Biochemist: The target is a DUF3052 family protein from Actinomycetota: MWGRAYRACRRRKPARDGWRTRHNSGPDMATDTDYSHRTAVQKLGVRRGDRVEVVGDVGPGLRRDVKEVSGRGLVRSGELDGAIVLVMSIDEAEDVLDRYRPRIRDTGYLWLITHKRGHETYINQMLLVPGAKKRGLIDNKTCSIDEDRSGIRFVVPRALRKKAGKGDGSKAAAGAVSR

The starting design is a 63-residue minibinder: EDDDDEDDEYYSMSAIIKAYRRYRRNPTAYRSGFLDLVLAMLDRMDDDNREDFLEYLRAMIAA

Predicted structure:
Amino acid sequence: MWGRAYRACRRRKPARDGWRTRHNSGPDMATDTDYSHRTAVQKLGVRRGDRVEVVGDVGPGLRRDVKEVSGRGLVRSGELDGAIVLVMSIDEAEDVLDRYRPRIRDTGYLWLITHKRGHETYINQMLLVPGAKKRGLIDNKTCSIDEDRSGIRFVVPRALRKKAGKGDGSKAAAGAVSR
Amino acid sequence: EDDDDEDDEYYSMSAIIKAYRRYRRNPTAYRSGFLDLVLAMLDRMDDDNREDFLEYLRAMIAA
């Protein structure tokens, strides 16, 4: 198990585009925006069946992509598998953490989306970590969402989440991450 | 050497902060672990995220 997958190229298979064919096919070929958003939703780790709430201007197409991957509509209340929320200040992020932490399941996630350098509301997303930690969340991933937005994911630390019969999560390993 | 889900908590800012605190208390014992974690975090980041991370580390170390 360990050792073996080391460095294993994660599945980066460029050789199989199903659409090459001539020279410049035109925009349909993975032109900018649409392709970027599908990649972003893969990075977000949304799973089929996830109850996900999305708040704020998280970029064009992301809500649609989340609905497609989860296979259901977005939610606005109740327990969450995931939340994806744009914040534009540290104070706003702390309010969001207060509101969303109690609703996040032990296996769930909270993505805080922030603007990148150059925007008036830019936040260095690492500054969000202490507030999340005070509320029982640990960061575990960052990624670029699009040209203007970056995300940082917060999850419930393993020590706080499942205490009984673990193991369930491993069954979903087929997923996206391979996840 | 473990990749996927085991990395969720090992590659976090909380882990960096803990590693830095250990390093500060005993540099000889913990320097390589701290540096390895920093490099691993950088390797997993997009360029914009790397810049933000390094800026945060610099501020943390200067405090």
């Amino acid at each position: 198990m360990w050792g073996r997958a080391y460095r294993a190229c994660r599945r980066r298979k460029p050789a199989r585009d199903g659409w090459r064919t001539r020279h410049n096919s035109g925009p349909d070929m993975a032109t900018d925006t649409d392709y970027s958003h599908r990649t972003a939703v893969q990075k977000l780790g949304v799973r089929r069946g996830d109850r996900v709430e999305v708040v704020g201007d998280v970029g064009p197409g992301l809500r649609r992509d989340v609905k497609e991957v989860s296979g259901r509509g977005l939610v606005r209340s109740g327990e969450l598998d995931g939340a994806i929320v744009l914040v534009m200040s540290i104070d706003e992020a702390e309010d969001v953490l207060d509101r969303y932490r109690p609703r996040i399941r032990d296996t769930g996630y909270l993505w805080l989306i922030t603007h990148k350098r150059g925007h008036e509301t830019y936040i260095n997303q690492m500054l969000l970590v202490p507030g999340a930690k005070k509320r029982g969340l640990i960061d575990n991933k960052t990624c670029s969402i699009d040209e203007d937005r970056s995300g940082i994911r917060f999850v419930v630390p393993r020590a706080l989440r499942k205490k009984a019969g673990k193991g369930d999560g491993s069954k979903a390993a087929a997923g996206a991450v391979s996840r | 050497e473990d990749d996927d889900d085991e990395d969720d908590e090992y590659y976090s800012m909380s882990a960096i902060i803990k590693a830095y605190r250990r390093y500060r208390r005993n540099p000889t014992a913990y320097r390589s672990g701290f540096l390895d974690l920093v490099l691993a975090m950088l390797d997993r980041m997009d360029d914009d995220n790397r810049e933000d991370f390094l800026e945060y580390l610099r501020a943390m170390i200067a405090a």

Where do they meet?

Structural biologist: On the target's helical Met126, Leu127 and Val129, a strand surface including Asp139, Thr142 and Ser150, and loops bearing Lys116, Arg117, Tyr122 and Asn124. All structures and binding changes here are computed, not measured. Mutations are always in the binder, and contact partners are the target's unless I say otherwise.

Biochemist: Tyr10, in the binder's N-terminal loop, has no stable partner. How does predicted binding shift with Tyr10Ile?

Structural biologist: Hardly at all, so the parent sequence stays. Isoleucine finds no partner either, though the pose moves and binder Glu6 gains a salt bridge to Arg158.

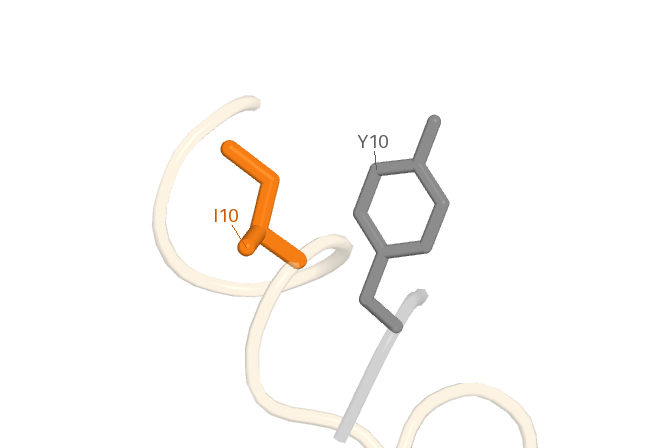
Tyr10Ile, with no target residue close enough to draw; close-ups show old side chains in gray, new ones in orange and target residues in blue. Throughout, dashed lines are the polar contacts of just the one model drawn; only those that persist from model to model count as bonds in the text.

Biochemist: Nearby, Asp8 grazes Asp139, Asn140 and Arg158, and Glu9 grazes Ile138, Pro157 and Arg158. Where does Asp8Ser/Glu9Val stand against the parent sequence?

Structural biologist: Behind it in predicted binding, with no reliable placement on the target. Removing acids near Arg158 may weaken electrostatic attraction.

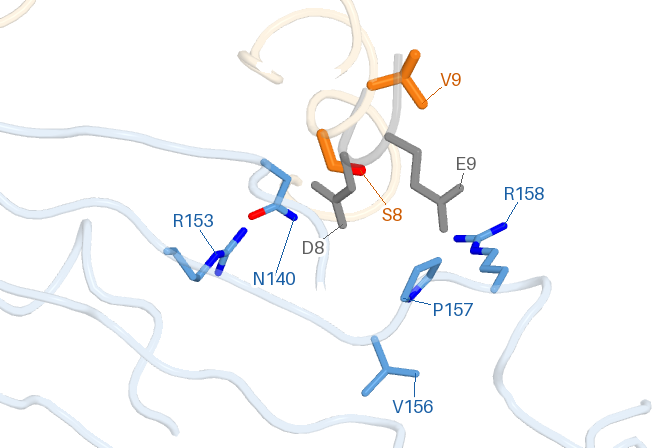
Asp8Ser/Glu9Val with target Asn140, Pro157 and Arg158.

Biochemist: Arg21 in helix 1 has no lasting contact, while Asn49 in helix 3 rests on Thr142 and hydrogen-bonds to Ser150. Is predicted binding diminished in Arg21Lys/Asn49His?

Structural biologist: No, it is greatly enhanced, and this becomes the parent sequence. In a shifted pose, His49 hydrogen-bonds to Gln125 and lies against Thr142, Cys143 and Ser150. Its polar ring plausibly fills that spot better. Lys21 has no steady partner, but the mutations aren't separated.

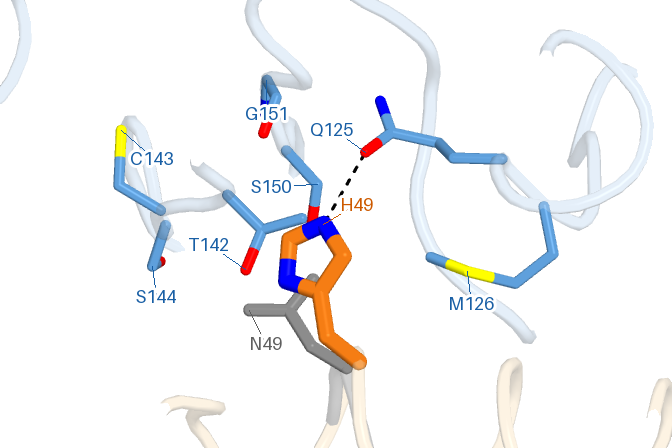
Asn49His with target Gln125, Thr142, Cys143 and Ser150, the old binder overlaid on the new pose.

Biochemist: Loop residue Asp7 makes no steady contact. Does Asp7Ala shift predicted binding?

Structural biologist: Not appreciably, so it isn't kept. Alanine is equally unengaged, and binder Glu9 slips off Pro157 at no evident cost.

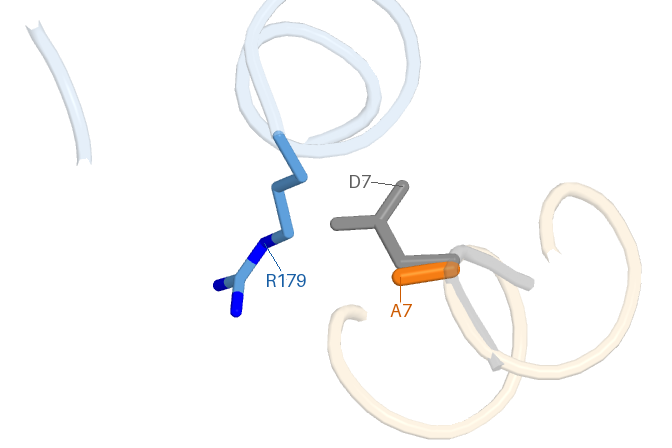
Asp7Ala with target Arg179, the old binder overlaid on the new pose.

Biochemist: Glu9 now lies against Ile138, Pro157 and Arg158, hydrogen-bonding to the Arg158 backbone. Glu55 in helix 3 forms a salt bridge with Arg117. Where does Glu9Gln/Glu55Lys stand?

Structural biologist: Behind the parent sequence in the prediction. Gln9 disengages, Lys55 only brushes Asn124, and binder Ser12 leaves Ile138. Binder Asp48 picks up Arg117, but a positive charge near that arginine is probably unwelcome.

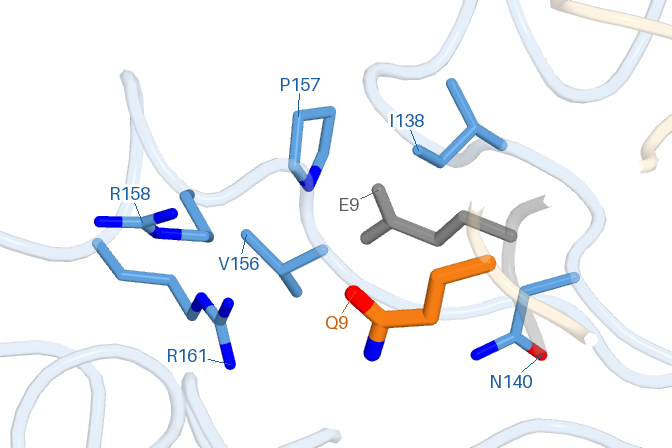
Glu9Gln with target Ile138, Pro157 and Arg158.

Biochemist: In the loop, Asp4 has no stable partner, while Asp5 touches Arg158 and pairs with Arg161. Is predicted binding diminished in Asp4Thr/Asp5Glu?

Structural biologist: No, it is about the same, and the parent sequence stays. Thr4 remains free. The longer Glu5 forms salt bridges with both arginines, perhaps offset by binder Glu9 losing Pro157.

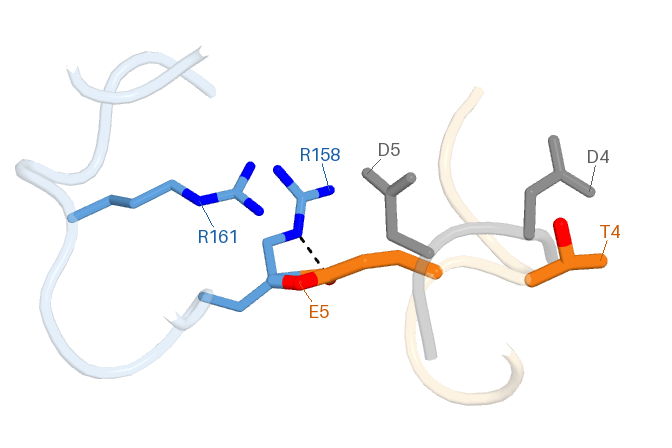
Asp4Thr/Asp5Glu with target Arg158 and Arg161, the old binder overlaid on the new pose.

Biochemist: Met13 in helix 1 sits on Met126 and Val129, its backbone hydrogen-bonded to Asp139. Loop residue Met45 also meets Met126. How does binding shift with Met13Trp/Met45Arg?

Structural biologist: Steeply downward, the model predicts. Trp13 keeps those contacts, but Arg45 only skims Met126, Asp139 and Thr142. A charge may suit this hydrophobic patch poorly, or tryptophan may be too bulky.

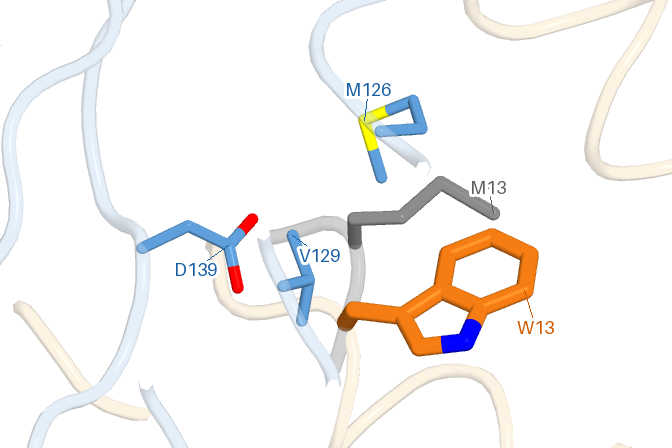
Met13Trp with target Met126, Val129 and Asp139.

Biochemist: Loop residue Tyr11 grazes target Arg11, Asp139 and Asn140. Asp52 in helix 3 pairs with Arg117, and both touches and hydrogen-bonds to Tyr122 and Asn124, the latter through its own backbone. Where does Tyr11Asn/Asp52Thr stand?

Structural biologist: Far behind in predicted binding, without a dependable pose. I suspect the loss of Asp52, since threonine cannot supply its salt bridge, though Asn11 may contribute.

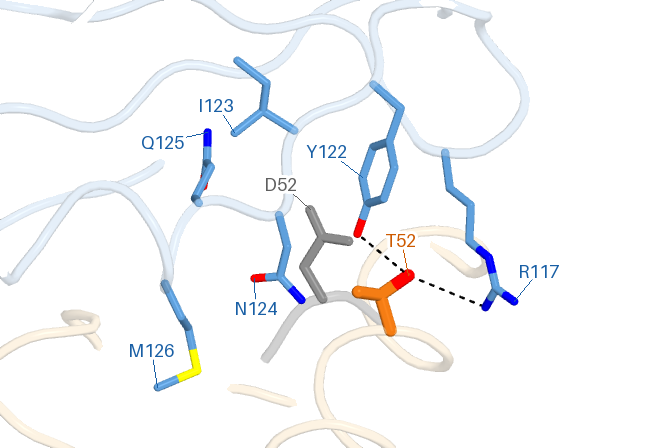
Asp52Thr with target Arg117, Tyr122 and Asn124.

Biochemist: Asp4Ile/Glu55Tyr replaces the unengaged Asp4 and the Glu55 that pairs with Arg117. Is predicted binding diminished?

Structural biologist: Yes, severely. Ile4 just reaches Arg158, Tyr55 just reaches Asn124, and binder Met45 leaves Met126. Both mutants lacking Glu55 fall back, suggesting its salt bridge matters, although each carries another mutation.

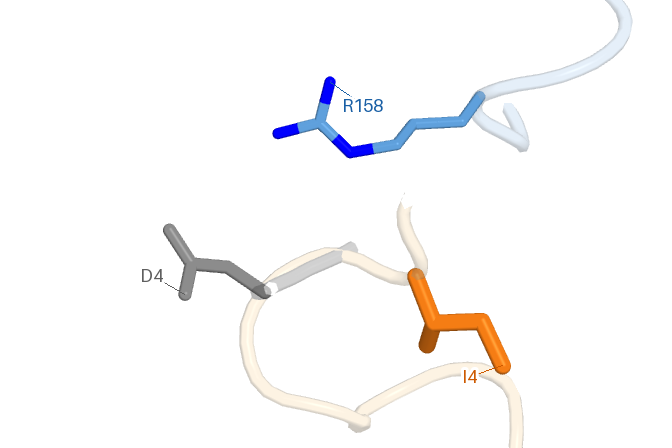
Asp4Ile with target Arg158, the old binder overlaid on the new pose.

Biochemist: Phe53 in helix 3 leans on Met126. How does predicted binding shift with Phe53Ala?

Structural biologist: Upward, making this the parent sequence. Alanine scarcely meets Met126, binder Asp5 loses Arg161, and binder Glu9 loses Pro157 and its bond to Arg158. Those losses don't explain a gain; perhaps removing the ring lets the helix settle better.

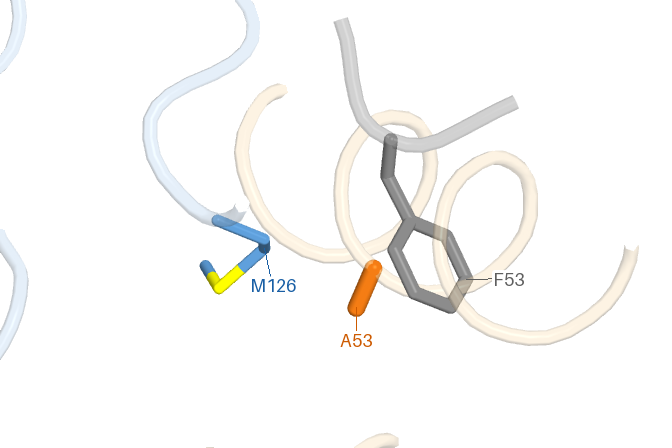
Phe53Ala with target Met126.

Biochemist: His49 now hydrogen-bonds to Gln125 and the Gly151 backbone, and touches Met126, Thr142, Cys143 and Ser150. Asp52 holds Arg117, Tyr122, Asn124 and the Gln125 backbone. Where does His49Ser/Asp52Ser stand?

Structural biologist: Far behind, by prediction, with no trustworthy docking. Serines are probably too short to maintain this network, and neither carries a charge for Arg117.

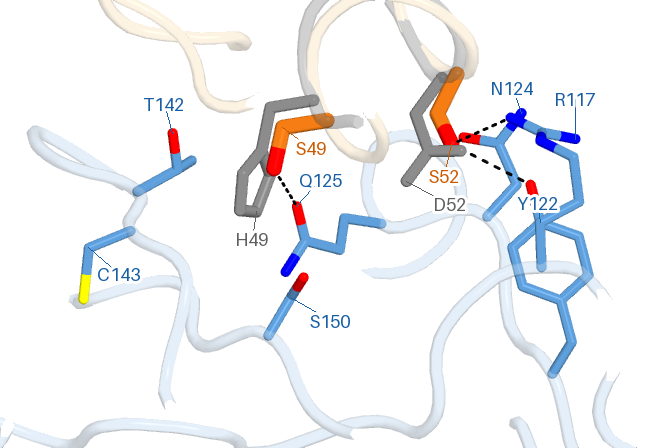
His49Ser/Asp52Ser with target Arg117, Tyr122, Gln125, Thr142 and Ser150.

Biochemist: Asp46Tyr/His49Asn changes that same histidine and loop residue Asp46, which brushes Cys143 and Ser144. Is predicted binding diminished?

Structural biologist: Yes, greatly, and the binder docks differently. Tyr46 lies on Met126 and Thr142 and hydrogen-bonds to Asp139. Asn49 bonds to Gln125 and Ser150 but lacks the ring's packing. That fits a preference for histidine, though tyrosine could also be displacing the binder.

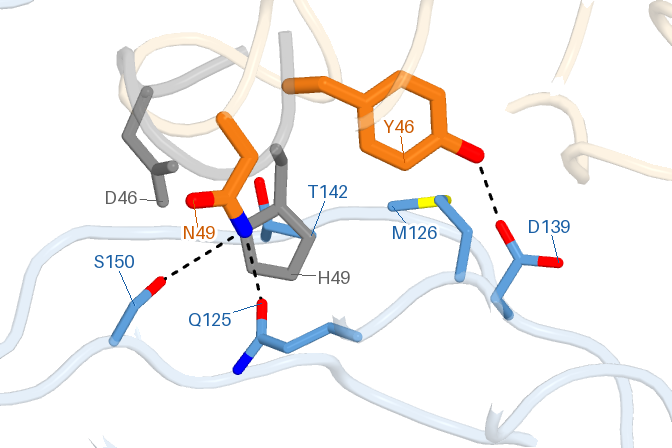
Asp46Tyr/His49Asn with target Gln125, Met126, Asp139, Thr142 and Ser150, the old binder overlaid on the new pose.

Biochemist: What about Asp52Gln alone, at the residue linking Arg117, Tyr122, Asn124 and Gln125? How does predicted binding shift?

Structural biologist: Downward. Gln52 keeps the backbone-mediated bonds to Asn124 and Gln125, but loses the Arg117 salt bridge and the Tyr122 hydrogen bond. Hydrophobic contacts rearrange, and binder Asp48 loses its bridge to Lys116. With the threonine and serine mutants, this points to a need for the carboxylate.

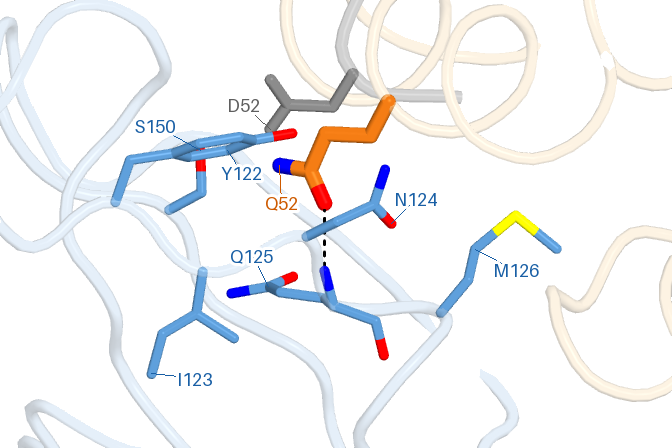
Asp52Gln with target Tyr122, Asn124 and Gln125, the old binder overlaid on the new pose.

Biochemist: Asp5 now lacks a stable partner, and Glu51 in helix 3 lies against Arg117 in a salt bridge. Where does Asp5Glu/Glu51Leu stand?

Structural biologist: Ahead in predicted binding, so it becomes the parent sequence. Glu5 is unengaged and Leu51 only grazes Arg117, so the contacts don't account for the gain. Binder Asp52 and Glu55 may already satisfy that arginine.

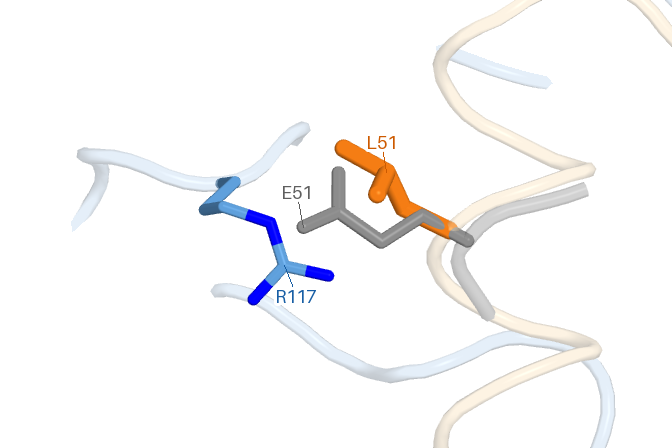
Glu51Leu with target Arg117.

Biochemist: Asp2 in the loop has no steady contact, while Asp48 in helix 3 packs and pairs with Lys116. Is predicted binding diminished in Asp2Lys/Asp48Trp?

Structural biologist: Yes. Lys2 skims Arg158, like charge beside like. Trp48 still touches Lys116 but cannot form a salt bridge, and binder His49 loses its packing on Ser150. Either mutation could be responsible.

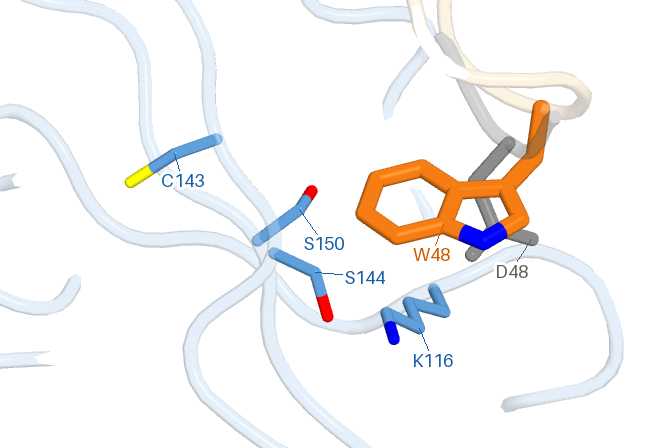
Asp48Trp with target Lys116, Cys143, Ser144 and Ser150.

Biochemist: In the loop, Asp3 is unengaged, and Ser12 touches Asp139 and hydrogen-bonds to its backbone. How does predicted binding shift with Asp3Leu/Ser12Asn?

Structural biologist: It stays about level, and the parent sequence stands. Leu3 finds no partner, and Asn12 reproduces serine's contacts, so either small polar residue seems adequate.

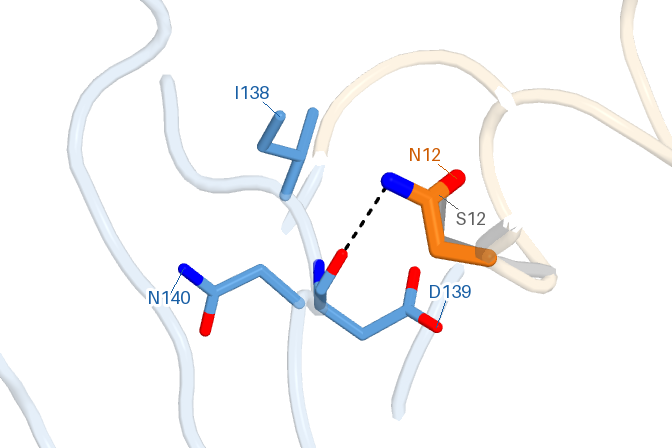
Ser12Asn with target Ile138, Asp139 and Asn140, the old binder overlaid on the new pose.

Biochemist: Which design comes out best?

Structural biologist: Asp5Glu/Arg21Lys/Asn49His/Glu51Leu/Phe53Ala, predicted to bind far better than the start, with a confidently modelled interface: EDDDEEDDEYYSMSAIIKAYKRYRRNPTAYRSGFLDLVLAMLDRMDDDHRLDALEYLRAMIAA

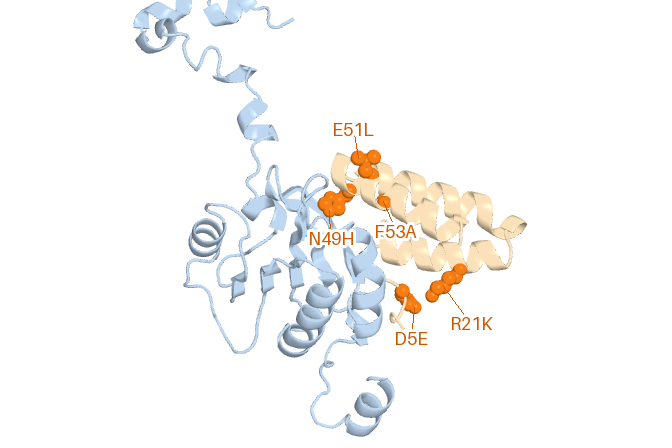
The final complex, target pale blue and binder pale orange, with side chains that differ from the start as orange spheres.

Biochemist: What does this target want from a binder?

Structural biologist: The predictions favor histidine at 49, between Gln125 and the target's strands, and aspartate at 52, facing Arg117 and Tyr122. More tentatively, they favor acids at 48 and 55 for Lys116 and Arg117. Binder Met13, Met45 and Tyr56 cover the hydrophobic patch around Met126, while small polar residues at 12 and 14 hydrogen-bond to Asp139. Alanine is preferred to phenylalanine at 53, and 51 needs no acid.

The predictions argue against neutralizing Asp52, and, from paired mutations only, against shrinking His49, replacing Glu9, Asp48 or Glu55, or bringing bulk and charge to positions 13 and 45.